Client: This site on a bacterial HNH endonuclease family protein mixes hydrophobic side chains with charged ones. How does a minibinder cover the greasy surface while accommodating the charges?

The target sequence is MILLHSYLYAGGDQNELFDNDIEIEHIFPKKWQDTNYDGWLYADAESYLERLGNKIPFEKKLNIQAGNGYFGVKKVKYSDSSVYEVKCLGNYYKNDWIKDDIEKREESMIDRLISFFKENL

The starting binder is MSLREIIEERGRELMDRYFDKMFEEAKAKGGDPEKLPGFLAVIKYERQLFEKAMERFVEEEEQ

The predicted pose of the binder on its target:
């Protein structure tokens, strides 16, 4: 069991994470001002950029290929990932990744860990 | 020691066990984990998530 959250999400080992150079991807991108960020207040964009719900482990090689832009374009490369949660983002039902998506993902991750704590503490 | 303190101590012990295992598995792959910046970034991410979830769990258990 290599990464607790990644293990819980996939329902199994994600040992392939050590076979690749991994980095932390910002799904709502660091260069958000250069993208289509419809309706965001500047302060919210800066605050949500670093939220845990906006960050995900992702292979460096694929991240370079995905680019630093719009989620709808990047998600094509997410589908190639060996990180199961990233692959699932590649099949996300819409092309926008906004404040509400970040909040929902963060809550889901926390709830998953709380369930694990209830079983093991 | 309070219930909060007991849960936090157990939670930190659980976290330390998993991170120690991650370090040992990285070492088994022939790397020095401390020289792999991506690996350290992932550990930092997982630790932040664990700590945030633990804070909420402890608050809920105290109610």

Consultant: The structures and binding changes here are computed predictions, not observations. The binder's second helix makes most of the contacts, running from target I22 and I24 past L52 to F117. Each candidate carries replacements in the template, the best design so far.

Client: What does M22Y/L49F do to the starting binder?

Consultant: Predicted affinity falls. On the first helix, binder residue 22 trades target I2 for F18. On the second, F49 keeps the leucine's partners and adds target I2 and I110. These contacts don't explain the decline.

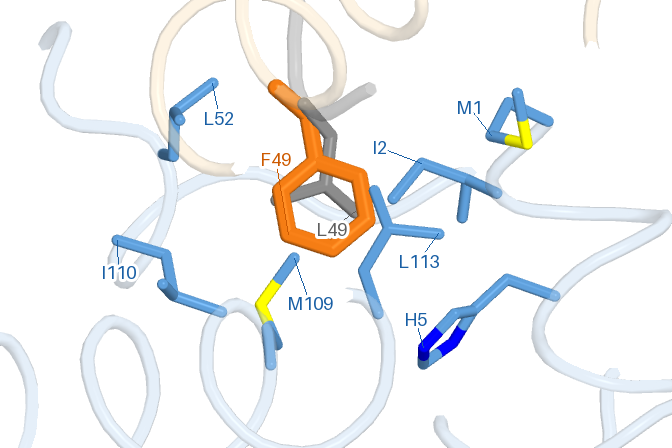
L49F beside target H5, L52, M109 and L113, with the old side chain gray, the new one orange and target residues blue. Throughout, dashed lines are the polar contacts of just the one model drawn; the description keeps to bonds found in a majority of the models.

Client: And F50Y/M54L?

Consultant: Predicted binding is essentially unchanged, so the template stays. Binder residue 50 moves from target F117 to L4 and L113, while residue 54 keeps target F117 but loses L121. Binder E46 gains a hydrogen bond to target H5, so gains and losses may cancel.

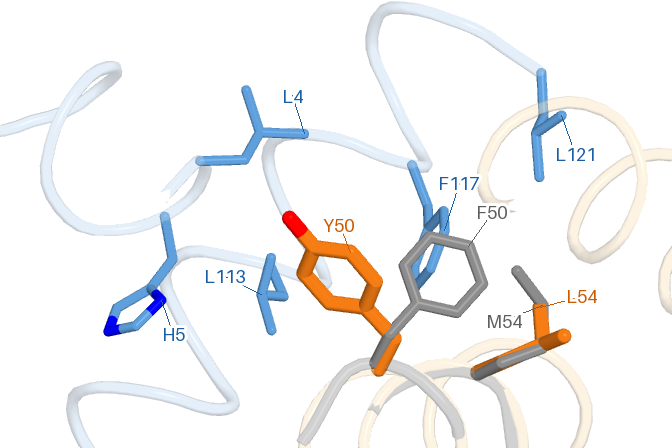
F50Y/M54L with target L4, H5, L113, F117 and L121.

Client: How does L14Y/F57R fare?

Consultant: Computed binding goes down. Binder F57 lies against target I114, F117, K118 and L121, whereas arginine keeps only K118. Losing that hydrophobic cover probably outweighs the gains, which include binder Y14 reaching target L121.

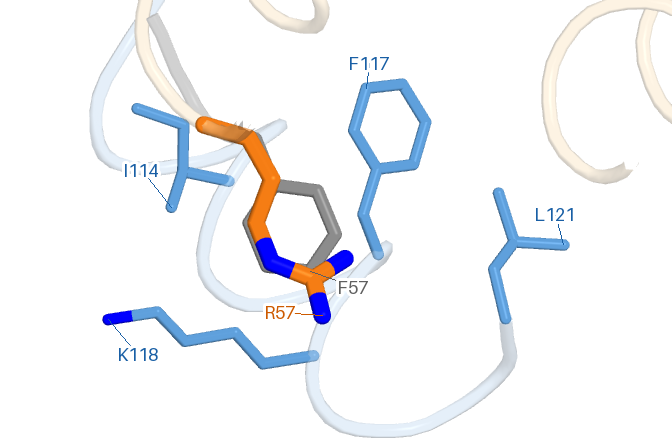
F57R with target I114, F117, K118 and L121.

Client: What about K52F/F57W?

Consultant: Predicted affinity is lower. Binder W57 keeps the phenylalanine's partners, but F52 cannot form the lysine's salt bridge to target E106. That loss is a plausible cause, though tryptophan's bulk may contribute.

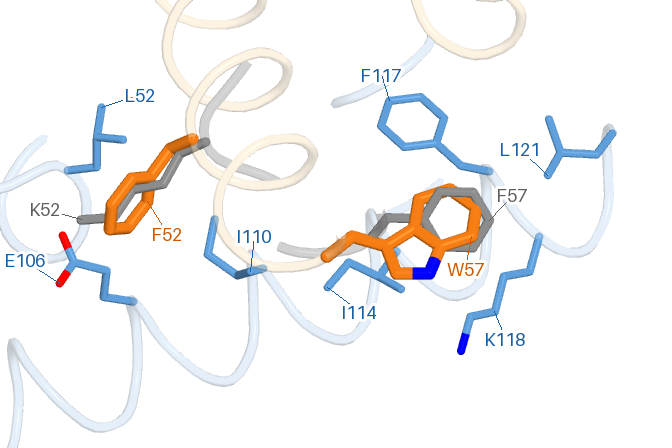
K52F/F57W with target L52, E106, I110, I114 and F117.

Client: What happens with Q48S/L49K?

Consultant: Predicted binding is greatly reduced, and no reliable pose emerges. In the template, binder Q48 touches target L52, and L49 sits among target H5, L52, M109 and L113. Burying a lysine's charge in such greasy surroundings is probably costly.

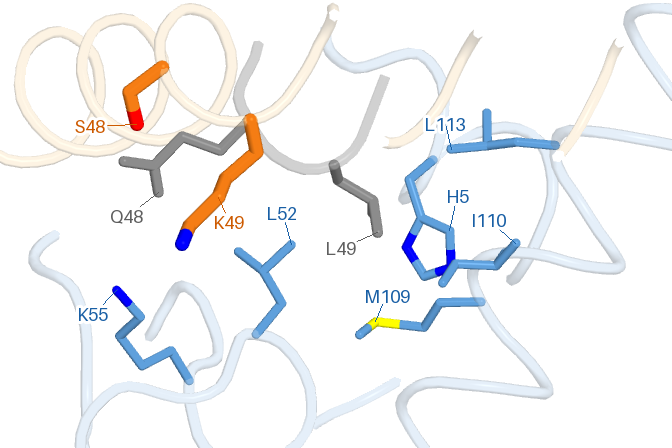
Q48S/L49K laid onto the template's pose, near target L52, M109 and L113.

Client: And E46W/M54Y?

Consultant: This pair is predicted to destabilize the complex. Binder residue 46 leaves target L3 for M1, L4 and H5, while Y54 keeps the methionine's partners. Binder V42 and L49 lose target L3 and H5 respectively, perhaps because the large ring crowds them.

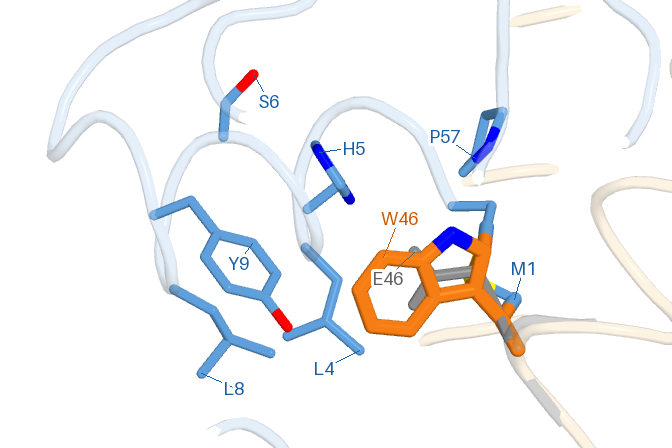
E46W with target M1, L4, H5 and Y9.

Client: What does E46R/M54L give?

Consultant: Predicted affinity rises, and this candidate becomes the template. Where glutamate rested on target L3, binder R46 hydrogen-bonds to target H5 and Y9 and lies against the Y9 ring. Binder L54 keeps target F117, and F50 gains target L8 and L113. Arginine's reach and hydrogen-bond donors plausibly help, but neither replacement is tested alone.

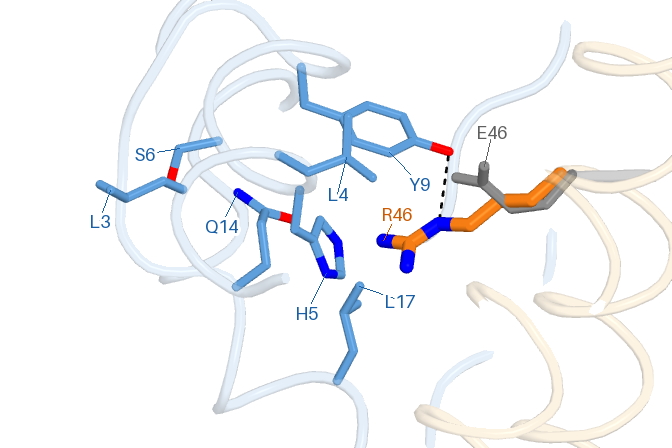
E46R with target L3, H5 and Y9.

Client: How about R17V/F57Q?

Consultant: Computed binding goes down sharply, leaving no dependable placement of the binder. Its R17 has no steady target contact, so the likelier cause is swapping the ring that covers target I114, F117 and L121 for a polar amide.

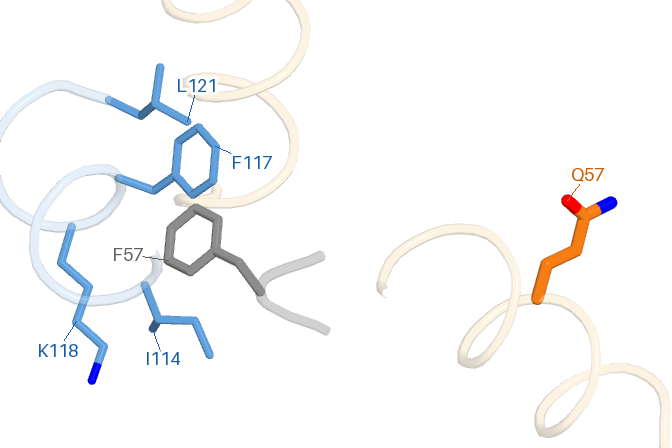
F57Q laid onto the template's pose, with target I114, F117, K118 and L121.

Client: And Y45G/L49A?

Consultant: Predicted affinity is far lower. Binder Y45 lies against target I24, L52, K55 and P57, hydrogen-bonding to R105 and the K55 backbone, while binder L49 meets target L52 and M109. Glycine and alanine only graze the surface, and glycine may also loosen the helix.

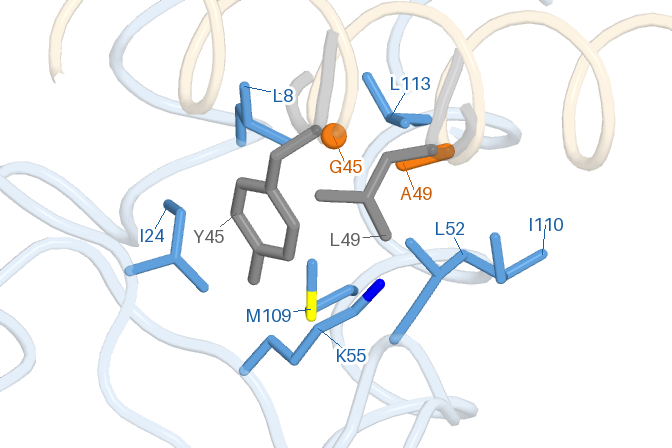
Y45G/L49A with target I24, L52, K55 and M109.

Client: What about Y45I/L49K?

Consultant: Predicted affinity falls steeply, with no trustworthy pose to inspect. Isoleucine cannot make the tyrosine's side-chain hydrogen bonds. Both candidates carrying L49K fare very poorly, which suggests that charge is unwelcome there.

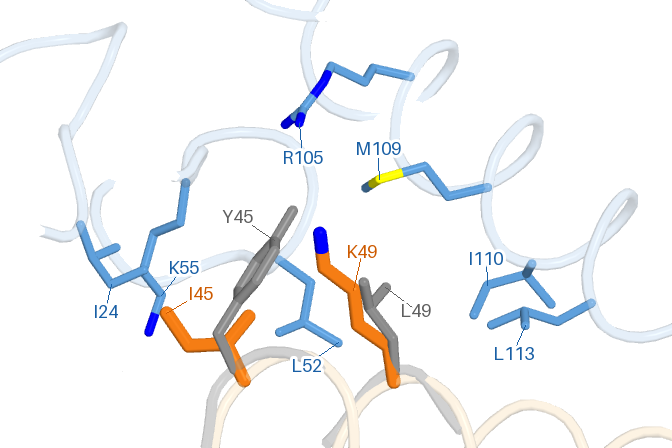
Y45I/L49K laid onto the template's pose, with target I24, L52, K55 and M109.

Client: How does Y45D/R46I do?

Consultant: Predicted binding is reduced, and the pose shifts. Binder D45 forms a salt bridge with target K55 but covers less than tyrosine. Binder I46 touches target L4 and L52, giving up the hydrogen bonds to H5 and Y9. Either replacement could be responsible.

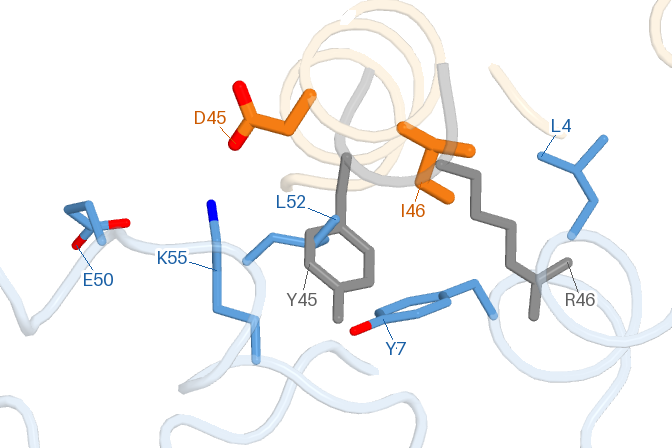
Y45D/R46I with target L4, L52 and K55, the old binder laid onto the new pose.

Client: And R46F/L54Q?

Consultant: Computed binding goes down. Binder F46 rests on target L8 and Y9, but its ring cannot replace arginine's hydrogen bonds. Binder Q54 still touches target F117, though an amide probably suits that ring less than leucine does.

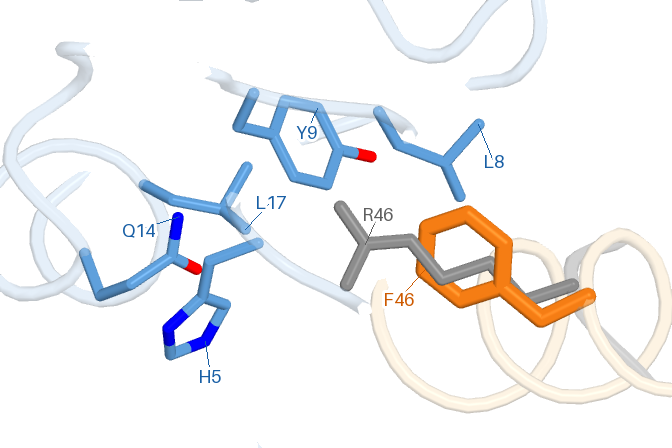
R46F with target H5, L8 and Y9.

Client: What comes of I7L/Y45D?

Consultant: This candidate is predicted to stabilize the complex and becomes the template. Binder D45 exchanges the tyrosine's broad packing and hydrogen bonds for a salt bridge to target K55, still touching I24, and binder V42 gains target E23 and I24. Binder residue 7 only brushes target L121 before and after, so aspartate is the likelier contributor. By inference, R46I was the liability in Y45D/R46I.

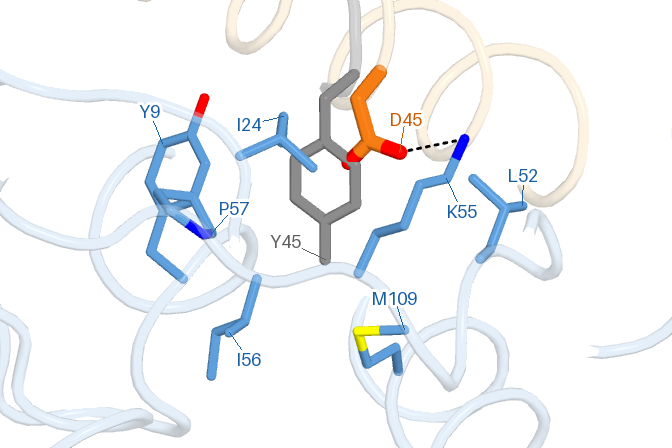
Y45D with target I24, L52, K55 and P57.

Client: What about A26M/K29R?

Consultant: Predicted affinity is lower. In the template, the binder's A26 backbone hydrogen-bonds to target N20, and its K29 to the target F18 backbone. Both new side chains touch target F18 and the arginine pairs with target D19, but that apparently doesn't repay the lost hydrogen bonds.

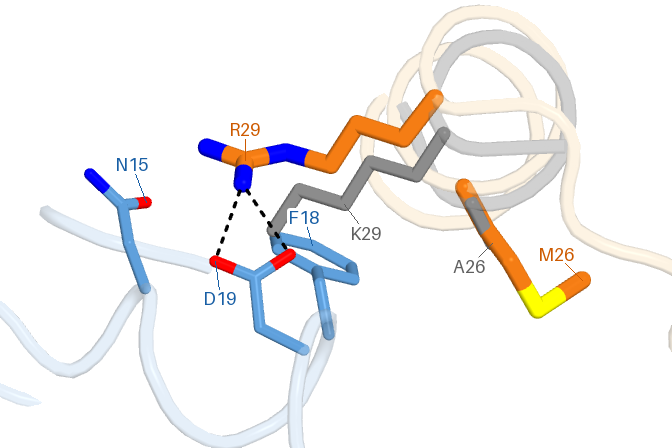
A26M/K29R with target N15, F18 and D19, the old binder laid onto the new pose.

Client: And V42A/R46I?

Consultant: Predicted binding is greatly reduced, and the binder shifts. Its V42 nestles among target F18, I22, E23, I24 and P57, whereas alanine just grazes target M1. Binder I46 moves to target L4 and L52, losing the arginine's links in this template: a hydrogen bond to the target L8 backbone and a salt bridge to target E85. Both losses probably matter.

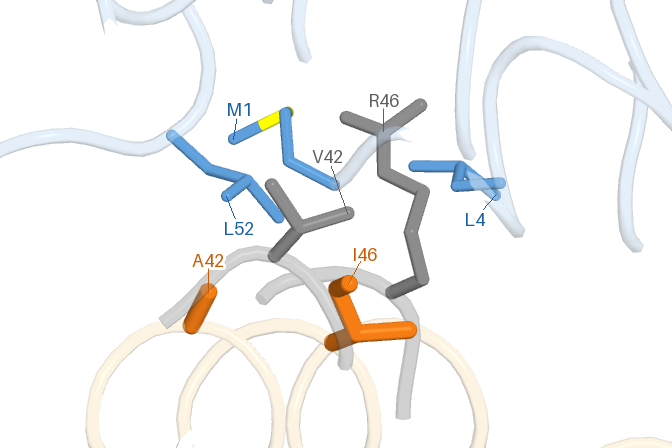
V42A/R46I with target M1, L4 and L52, the old binder laid onto the new pose.

Client: How does V42I/D45E fare?

Consultant: Predicted affinity falls. Binder I42 loses target F18, and E45 keeps the salt bridge to target K55 but trades I24 for L52. Each side chain grows by just one carbon, so this region may be sensitive to size.

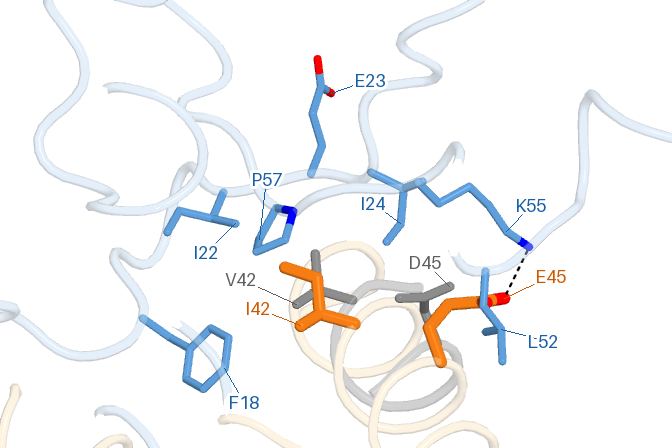
V42I/D45E with target F18, I22, I24, L52 and K55.

Client: Which design is best overall?

Consultant: The one carrying I7L/Y45D/E46R/M54L, whose predicted affinity is far higher than the starting binder's.

Its sequence is MSLREILEERGRELMDRYFDKMFEEAKAKGGDPEKLPGFLAVIKDRRQLFEKALERFVEEEEQ

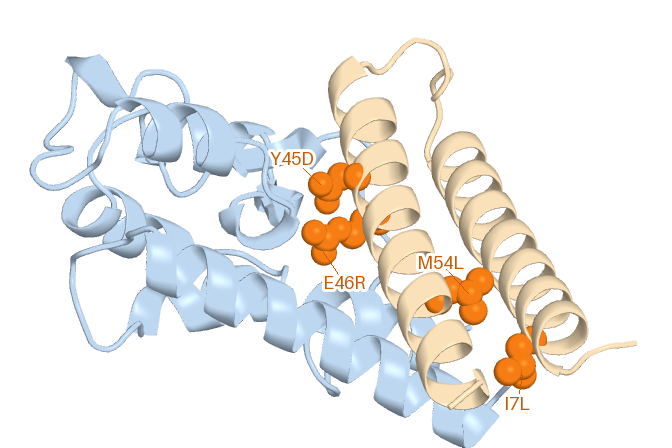
The final complex, with the target pale blue, the binder pale orange and side chains that differ from the start as orange spheres.

Client: So what does this target want from a binder?

Consultant: The predictions favor a second helix that combines fitted hydrophobic side chains with matched charges, though paired replacements make each preference an inference. Binder position 42 suits valine against target I22, I24 and P57. Position 49 suits leucine against target L52, M109 and L113, and position 57 suits phenylalanine over target I114, F117 and L121, with binder L54 alongside.

For charge, they favor binder D45 facing target K55, R46 reaching target Y9 and E85, and K52 paired with target E106. On the first helix, they favor keeping A26 and K29 for hydrogen bonds to the target's loop. They argue against lysine at binder position 49, polar side chains at 57, hydrophobic ones at 46, and stripping 42, 45 or 49 down to alanine or glycine. Extra bulk alone is no reliable route to higher predicted affinity.